Designing a minibinder for 6-carboxy-5,6,7,8-tetrahydropterin synthase

The target is 6-carboxy-5,6,7,8-tetrahydropterin synthase from the Terrabacteria group.

Target sequence: MELKVHKLHYYLNSRHSIDNSIENAHSHTFSVGLYIEDKNNEKFLNIKKVNKVVSKYLNQFRGVLLNHKPAFQDRIPTIEHIGDLFYEELRLILMEHNYNLIQLDICENPLQIYSVSDRLW

Starting binder sequence: GDYYDDDDQADFERAAADLFGLRSGGREARERARYLYDLYDRALRRARSSRGADDRYRRYRVYDELSGQTLSFTADELANLRDWALVLLEQ

In silico complex, binder last:
Amino acid sequence: MELKVHKLHYYLNSRHSIDNSIENAHSHTFSVGLYIEDKNNEKFLNIKKVNKVVSKYLNQFRGVLLNHKPAFQDRIPTIEHIGDLFYEELRLILMEHNYNLIQLDICENPLQIYSVSDRLW
Amino acid sequence: GDYYDDDDQADFERAAADLFGLRSGGREARERARYLYDLYDRALRRARSSRGADDRYRRYRVYDELSGQTLSFTADELANLRDWALVLLEQ
Repeated sequence: MELKVHKLHYYLNSRHSIDNSIENAHSHTFSVGLYIEDKNNEKFLNIKKVNKVVSKYLNQFRGVLLNHKPAFQDRIPTIEHIGDLFYEELRLILMEHNYNLIQLDICENPLQIYSVSDRLW
Repeated sequence: GDYYDDDDQADFERAAADLFGLRSGGREARERARYLYDLYDRALRRARSSRGADDRYRRYRVYDELSGQTLSFTADELANLRDWALVLLEQ
């Protein structure tokens, strides 16, 4: 059975400090790539609905210092931890709308991508 | 939906997507990255010398001569877009 997915890209600015110090907090552009399968096998994605759902989730992180968010009290917001969190939460949110989040890509510059998926390969 | 997609976020997302698309490299991609680096660096320098430069939410207009469009960015957005362009320019 082939895996058919739609690739969507989102971008946000956010601040983080990898040593938890405010003095070393930096603003970054993050690219978030989503690979989404429609469980109903529809011919095309309802892009406006997906964008609304994803943007609502991402908006809570735009322009903020990630270190102060509750999700990062126990883990430093490195690119990997941010990616893991976004995958964990967006997967559940999208599942409520009958979409499978197959993979999430995140990068803080265009040449370095971190990917998380439960069936990458 | 549309309430959460304001025009200022669209400007940033378009600019970031343009830079992300230059990842494949090549002469044309590097030349475009150089143009965008200069565009954003000049805009950032103007932003940092303006009144209210310490307001992180203040937005600055940037005219892109190649597209003929005027876009709006914060200083943080300009700095981050410039940094992306620099990475691409040096690939």

Every structure and outcome here is a model's prediction, and none is measured in an assay.

What happens when the starting binder takes isoleucine in place of Arg56, tyrosine in place of Asn80 and lysine in place of Val87?

Prediction: computed binding goes down, and the model cannot place the binder reliably. In helix 3, Asn80 hydrogen-bonds to the target's Asn13 and Ser27, and Val87 rests against its Leu111. A bulky ring and a new charge may spoil these fits, outweighing any relief from removing loop residue Arg56 near the target's like-charged Arg15.

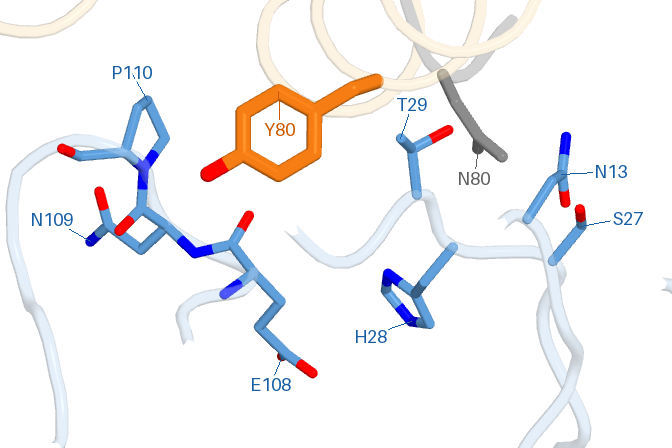
Tyrosine in place of Asn80 near target Asn13, Ser27, His28 and Thr29, with the old side chain gray, the new one orange and target residues blue. In every panel, a dashed line is a polar contact in that particular model; some don't hold up in repeat predictions, and the text doesn't count them.

How about asparagine in place of Ala16 and threonine in place of Ala17, in helix 1?

Prediction: this design scores below the starting binder, with no dependable binding mode. Both alanines lie against Tyr11 on a target strand. Larger polar groups may crowd that ring, and both replacements favor a helix less than alanine does.

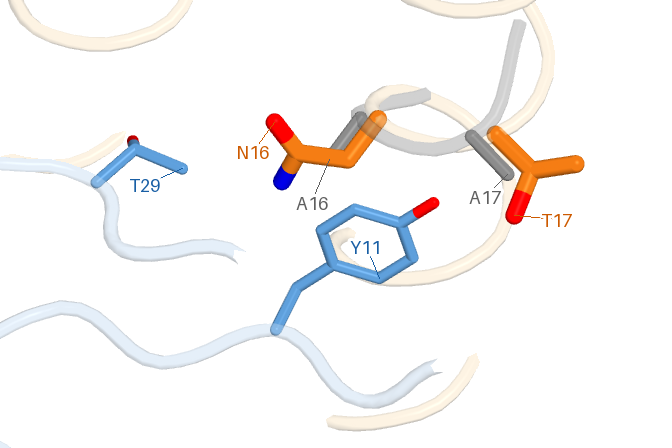
Asparagine and threonine in place of Ala16 and Ala17, overlaid on the earlier pose near target Tyr11 and Thr29.

Suppose helix 1 takes arginine in place of Phe12 and glycine in place of Ala16?

Prediction: the design is less likely to bind, by the model, and its position is uncertain. Phe12 covers the target's Tyr11, Leu12, Asn13 and Thr29, an uncharged patch where arginine may be costly to bury. Glycine removes the methyl group that meets Tyr11 and may loosen the helix.

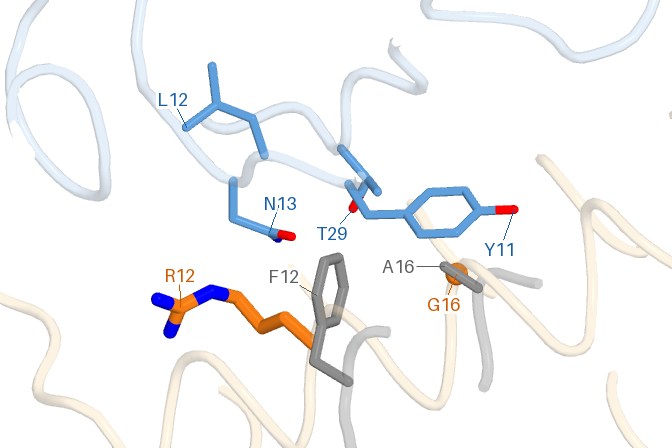
Arginine and glycine in place of Phe12 and Ala16, near target Tyr11, Leu12, Asn13 and Thr29.

What of serine in place of Ala17, isoleucine in place of Phe20 and phenylalanine in place of Tyr57?

Prediction: computed binding goes down, and no trustworthy complex emerges. Ala17 touches the target's Tyr11, while loop residue Tyr57 has no consistent contact. Phe20, in helix 1, spans the target's Tyr11, Cys107 and Pro110, a reach that isoleucine may lack.

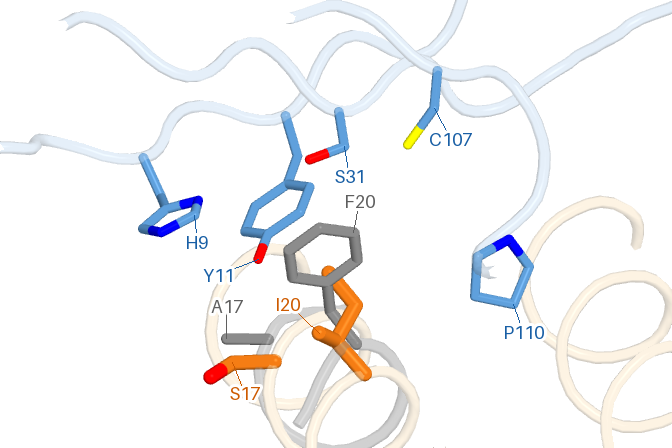
Isoleucine and serine in place of Phe20 and Ala17, near target Tyr11, Cys107 and Pro110.

Where do leucine in place of Phe12, asparagine in place of Glu13 and proline in place of Arg51 take us?

Prediction: the design scores above the starting binder and becomes the incumbent, carrying all three mutations forward. The new leucine touches only the target's Leu12. The binder's Asn13 still meets the target's Tyr11 but gives up glutamate's salt bridge to Arg62, and loop position 51 stays off the interface. Meanwhile, binder Glu77 gains contact with target Asn13. The helices may settle differently, but the contacts do not clearly explain the gain.

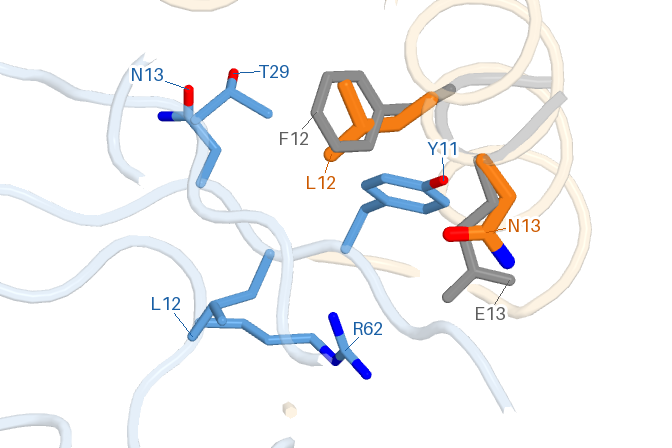
Leucine and asparagine in place of Phe12 and Glu13, near target Tyr11, Leu12, Asn13 and Arg62.

How does this incumbent respond to isoleucine in place of Ala16, lysine in place of Arg23 and proline in place of Val87?

Prediction: computed binding goes down sharply, leaving no reliable pose. Val87 meets the target's Asn109 and Leu111, and proline could distort helix 3 there. Isoleucine may be too large against the target's Tyr11. Arg23 touches the target's Pro110 near its Lys7, and lysine keeps that pairing of like charges.

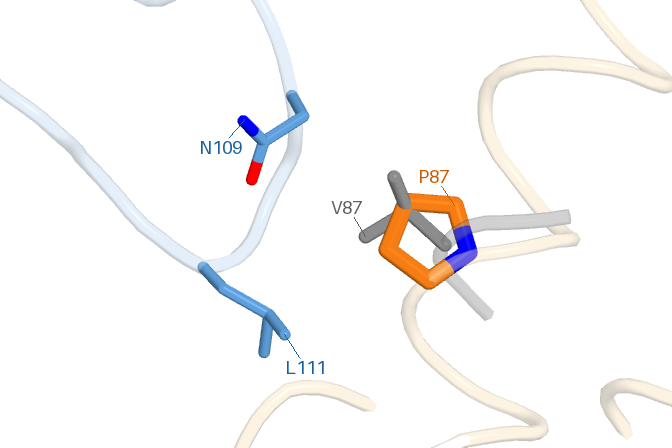
Proline in place of Val87, near target Asn109 and Leu111.

What follows from valine in place of Tyr3, phenylalanine in place of Tyr4 and lysine in place of Ala16?

Prediction: the design scores far below the incumbent, and the model cannot settle on a complex. In the binder's opening loop, Tyr3 grazes the target's Arg62 and Tyr4 leans on it. Both lose their hydroxyls, but a long, charged lysine beside the target's Tyr11 may be the greater problem.

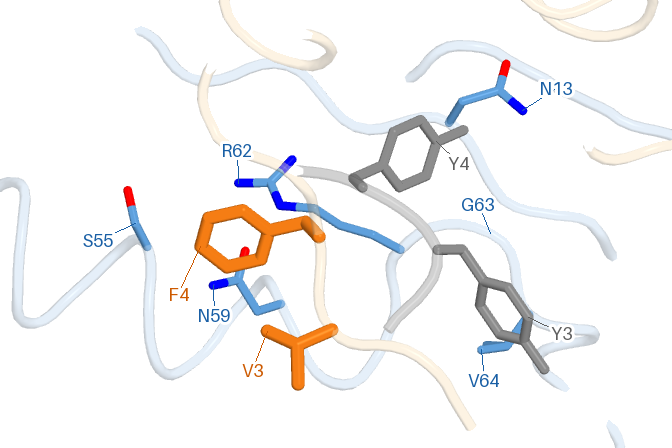
Phenylalanine and valine in place of Tyr4 and Tyr3, overlaid on the earlier pose near target Asn59, Arg62 and Gly63.

And lysine in place of Gln9, in helix 1, with histidine in place of Leu88, in helix 3?

Prediction: by the model, this design is much less likely to bind, and its placement is unresolved. Gln9 hydrogen-bonds to the target's Tyr11 backbone and Arg62. Lysine cannot accept a hydrogen bond and may repel that arginine. Histidine is also a more polar partner than leucine for the target's Pro110.

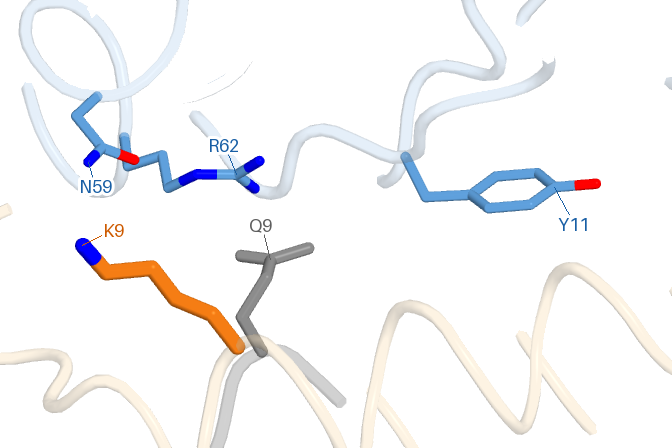
Lysine in place of Gln9, near target Tyr11, Asn59 and Arg62.

What do we get with lysine in place of Arg56 and leucine in place of both Glu77 and Gln91?

Prediction: computed binding goes down. Lys56 leaves the target's Arg15, which forms a salt bridge with binder Asp76. Leu77 in helix 3 and Leu91 at the chain's end keep the old contacts with target Asn13 and Leu111, respectively. These contacts offer no clear reason for the decline.

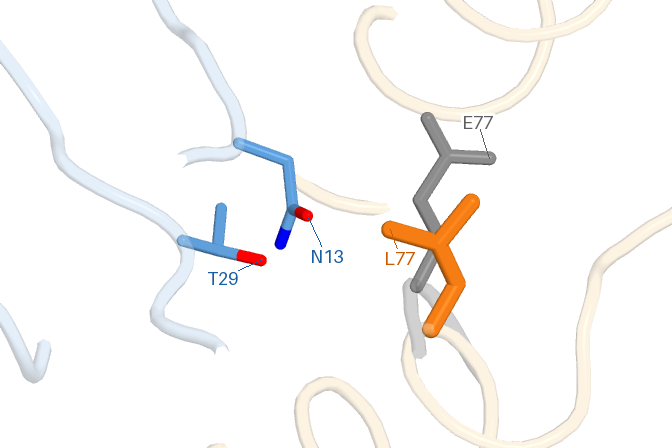
Leucine in place of Glu77, near target Asn13 and Thr29.

What about asparagine in place of Gly1, serine in place of Ala17 and glutamate in place of Asp76?

Prediction: computed binding goes up, and all three mutations pass into a new incumbent. Gly1 only brushes the target's Asn59, whereas Asn1 hydrogen-bonds to its Arg62 backbone, perhaps tethering the opening loop. Ser17 stays against target Tyr11, and Glu76 against target Ser27. Binder Tyr4 also reaches target Gly63, and binder Leu12 reaches target Asn13. Since Ser17 is tolerated here, suspicion for its earlier poor showing shifts toward the mutations that accompanied it.

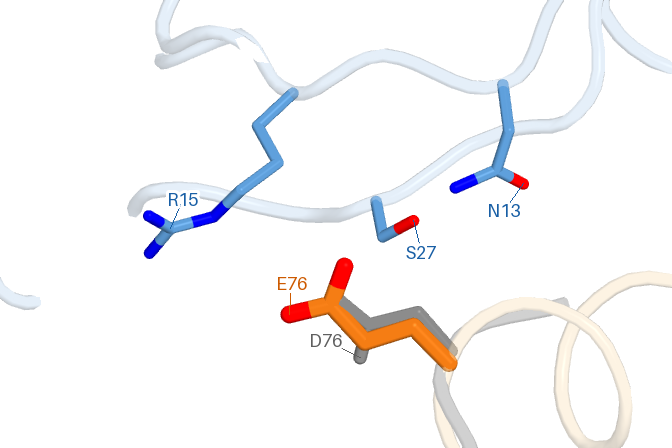
Glutamate in place of Asp76, near target Asn13, Arg15 and Ser27.

Suppose we put glycine in place of Asn1, serine in place of Glu77 and asparagine in place of Gln91?

Prediction: the design scores below the incumbent. Ser77 hydrogen-bonds to target Asn13, Asn91 still meets target Leu111, and helix 3 adds other contacts. However, the bond to the target's Arg62 backbone disappears, binder Leu12 loses its partners, and Phe20 leaves target Tyr11. The hold of the opening loop and helix 1 may matter more than these gains.

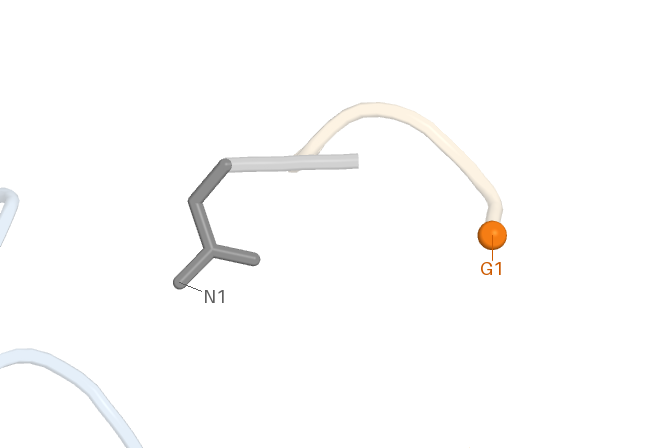
Glycine in place of Asn1, with the old binder overlaid on the new pose and no target residue close enough to draw.

What does methionine do in place of both the binder's Leu12 and its Val87?

Prediction: computed binding goes down steeply, with no credible pose. The leucine fits against target Leu12 and Asn13, and the valine against target Leu111. Methionine is also hydrophobic, so its length or flexibility may be the trouble at either site.

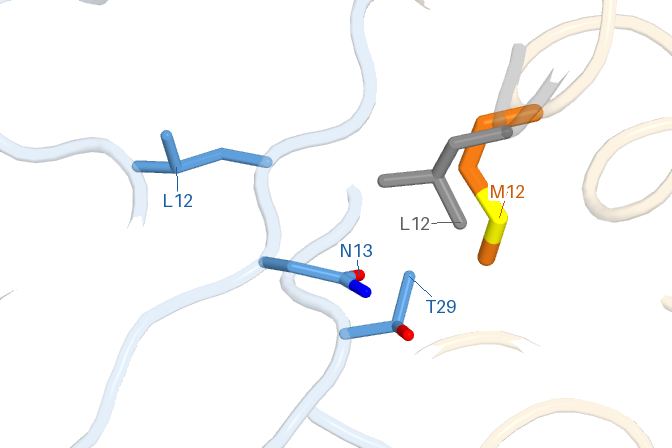
Methionine in place of binder Leu12, near target Leu12, Asn13 and Thr29.

How do phenylalanine in place of Tyr4 and asparagine in place of Gln9 fare?

Prediction: the model finds this design less likely to bind. Phe4 loses tyrosine's contacts with target Arg62 and Gly63. Asn9 still touches Arg62 but, one carbon shorter, makes neither of glutamine's hydrogen bonds. Binder Arg23 gains contact with target Pro110, while Glu77 parts from target Asn13. Both the hydroxyl and glutamine's reach may count.

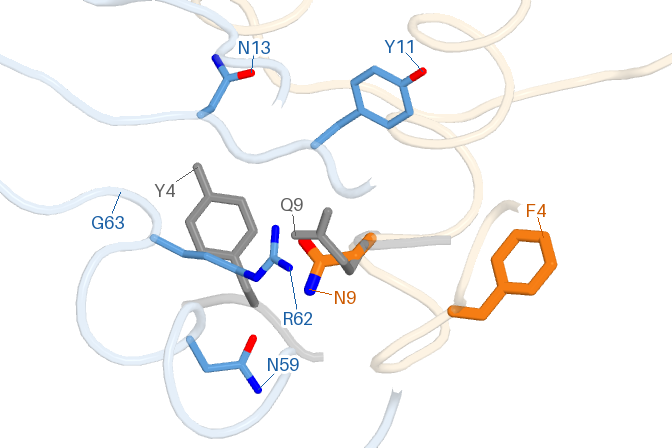
Asparagine and phenylalanine in place of Gln9 and Tyr4, near target Tyr11, Arg62 and Gly63.

What if helix 1 carries methionine in place of Gln9 and leucine in place of Ser17?

Prediction: this design scores far below the incumbent, and its docking is uncertain. Methionine has glutamine's reach but lacks the amide that bonds to the target's Tyr11 backbone and Arg62. Leucine may also crowd the Tyr11 ring where serine fits.

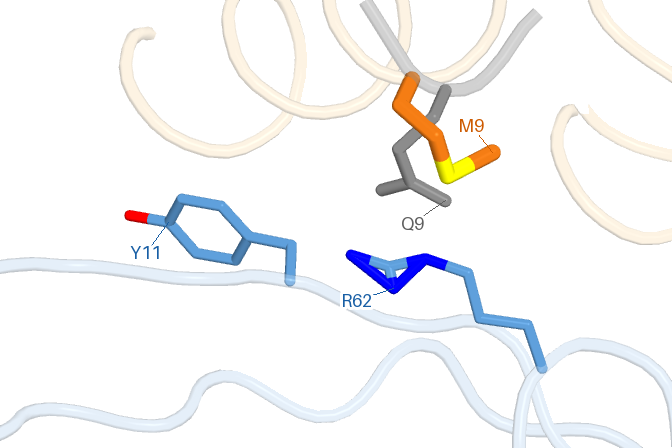
Methionine in place of Gln9, near target Tyr11 and Arg62.

What comes of two loop mutations, tryptophan in place of Tyr3 and arginine in place of Tyr57?

Prediction: computed binding goes up by a wide margin, making this the incumbent. Tyr3 has no lasting contact, but Trp3 lies against the target's Gly63, where the absence of a side chain may let a broad ring approach the backbone. Position 57 remains off the interface. Binder Asn1 adds a hydrogen bond to the target's Asn59 backbone, and Glu76 forms a salt bridge with its Arg15. Either mutation could contribute.

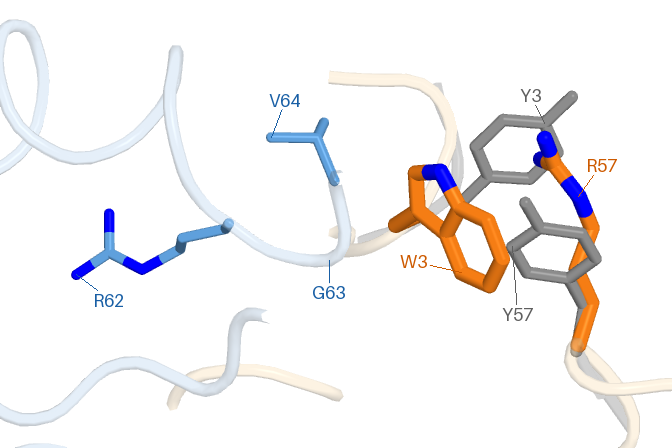
Tryptophan and arginine in place of Tyr3 and Tyr57, with target Arg62, Gly63 and Val64 drawn.

What happens with tyrosine in place of Trp3 and leucine in place of Tyr40?

Prediction: the design scores below the incumbent. The contact with target Gly63 vanishes, and binder Leu12 loses target Asn13. Position 40, in helix 2, has no regular target contact with either side chain. This supports a role for tryptophan, though Leu40 could affect the binder's fold.

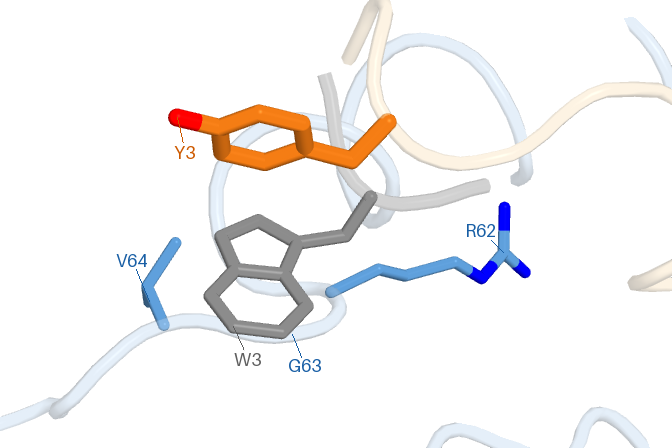
Tyrosine in place of Trp3, near target Arg62, Gly63 and Val64.

The best design therefore carries Asn1, Trp3, Leu12, Asn13, Ser17, Pro51, Arg57 and Glu76. It scores far above the starting binder, and the model is confident of its interface.

Final binder sequence: NDWYDDDDQADLNRAASDLFGLRSGGREARERARYLYDLYDRALRRARSSPGADDRRRRYRVYDELSGQTLSFTAEELANLRDWALVLLEQ

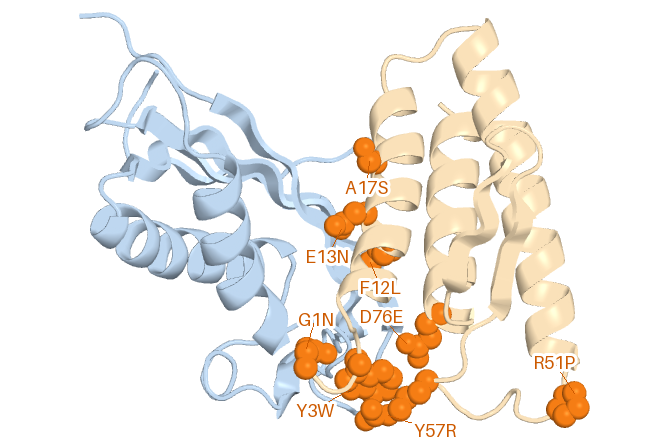
The whole final complex, with the target pale blue, the binder pale orange and side chains that differ from the start as orange spheres.

What, then, does this target want? Because mutations come in groups, each preference is an inference. Around the target's Asn59, Arg62 and Gly63, the predictions favor a binder with hydrogen-bonding amides at Asn1 and Gln9, a broad ring at Trp3 and tyrosine at position 4. Along the target's Tyr11 strand, they favor leucine at binder position 12, alanine at 16, a small residue such as serine at 17 and an aromatic Phe20.

In helix 3, the favored design sets acidic Glu76 against target Arg15, Glu77 against target Asn13 and polar Asn80 against target Ser27. Trp84, never varied, bridges target Tyr11, Thr29 and Pro110 and hydrogen-bonds to the Glu108 backbone. Hydrophobic Val87 and Leu88 cover the target's Leu111 and Pro110.

The predictions argue against bulk at binder positions 16 and 17, losing glutamine's amide or reach at 9, and positive charge or methionine at 9, 12 or 87, as well as proline within helix 3.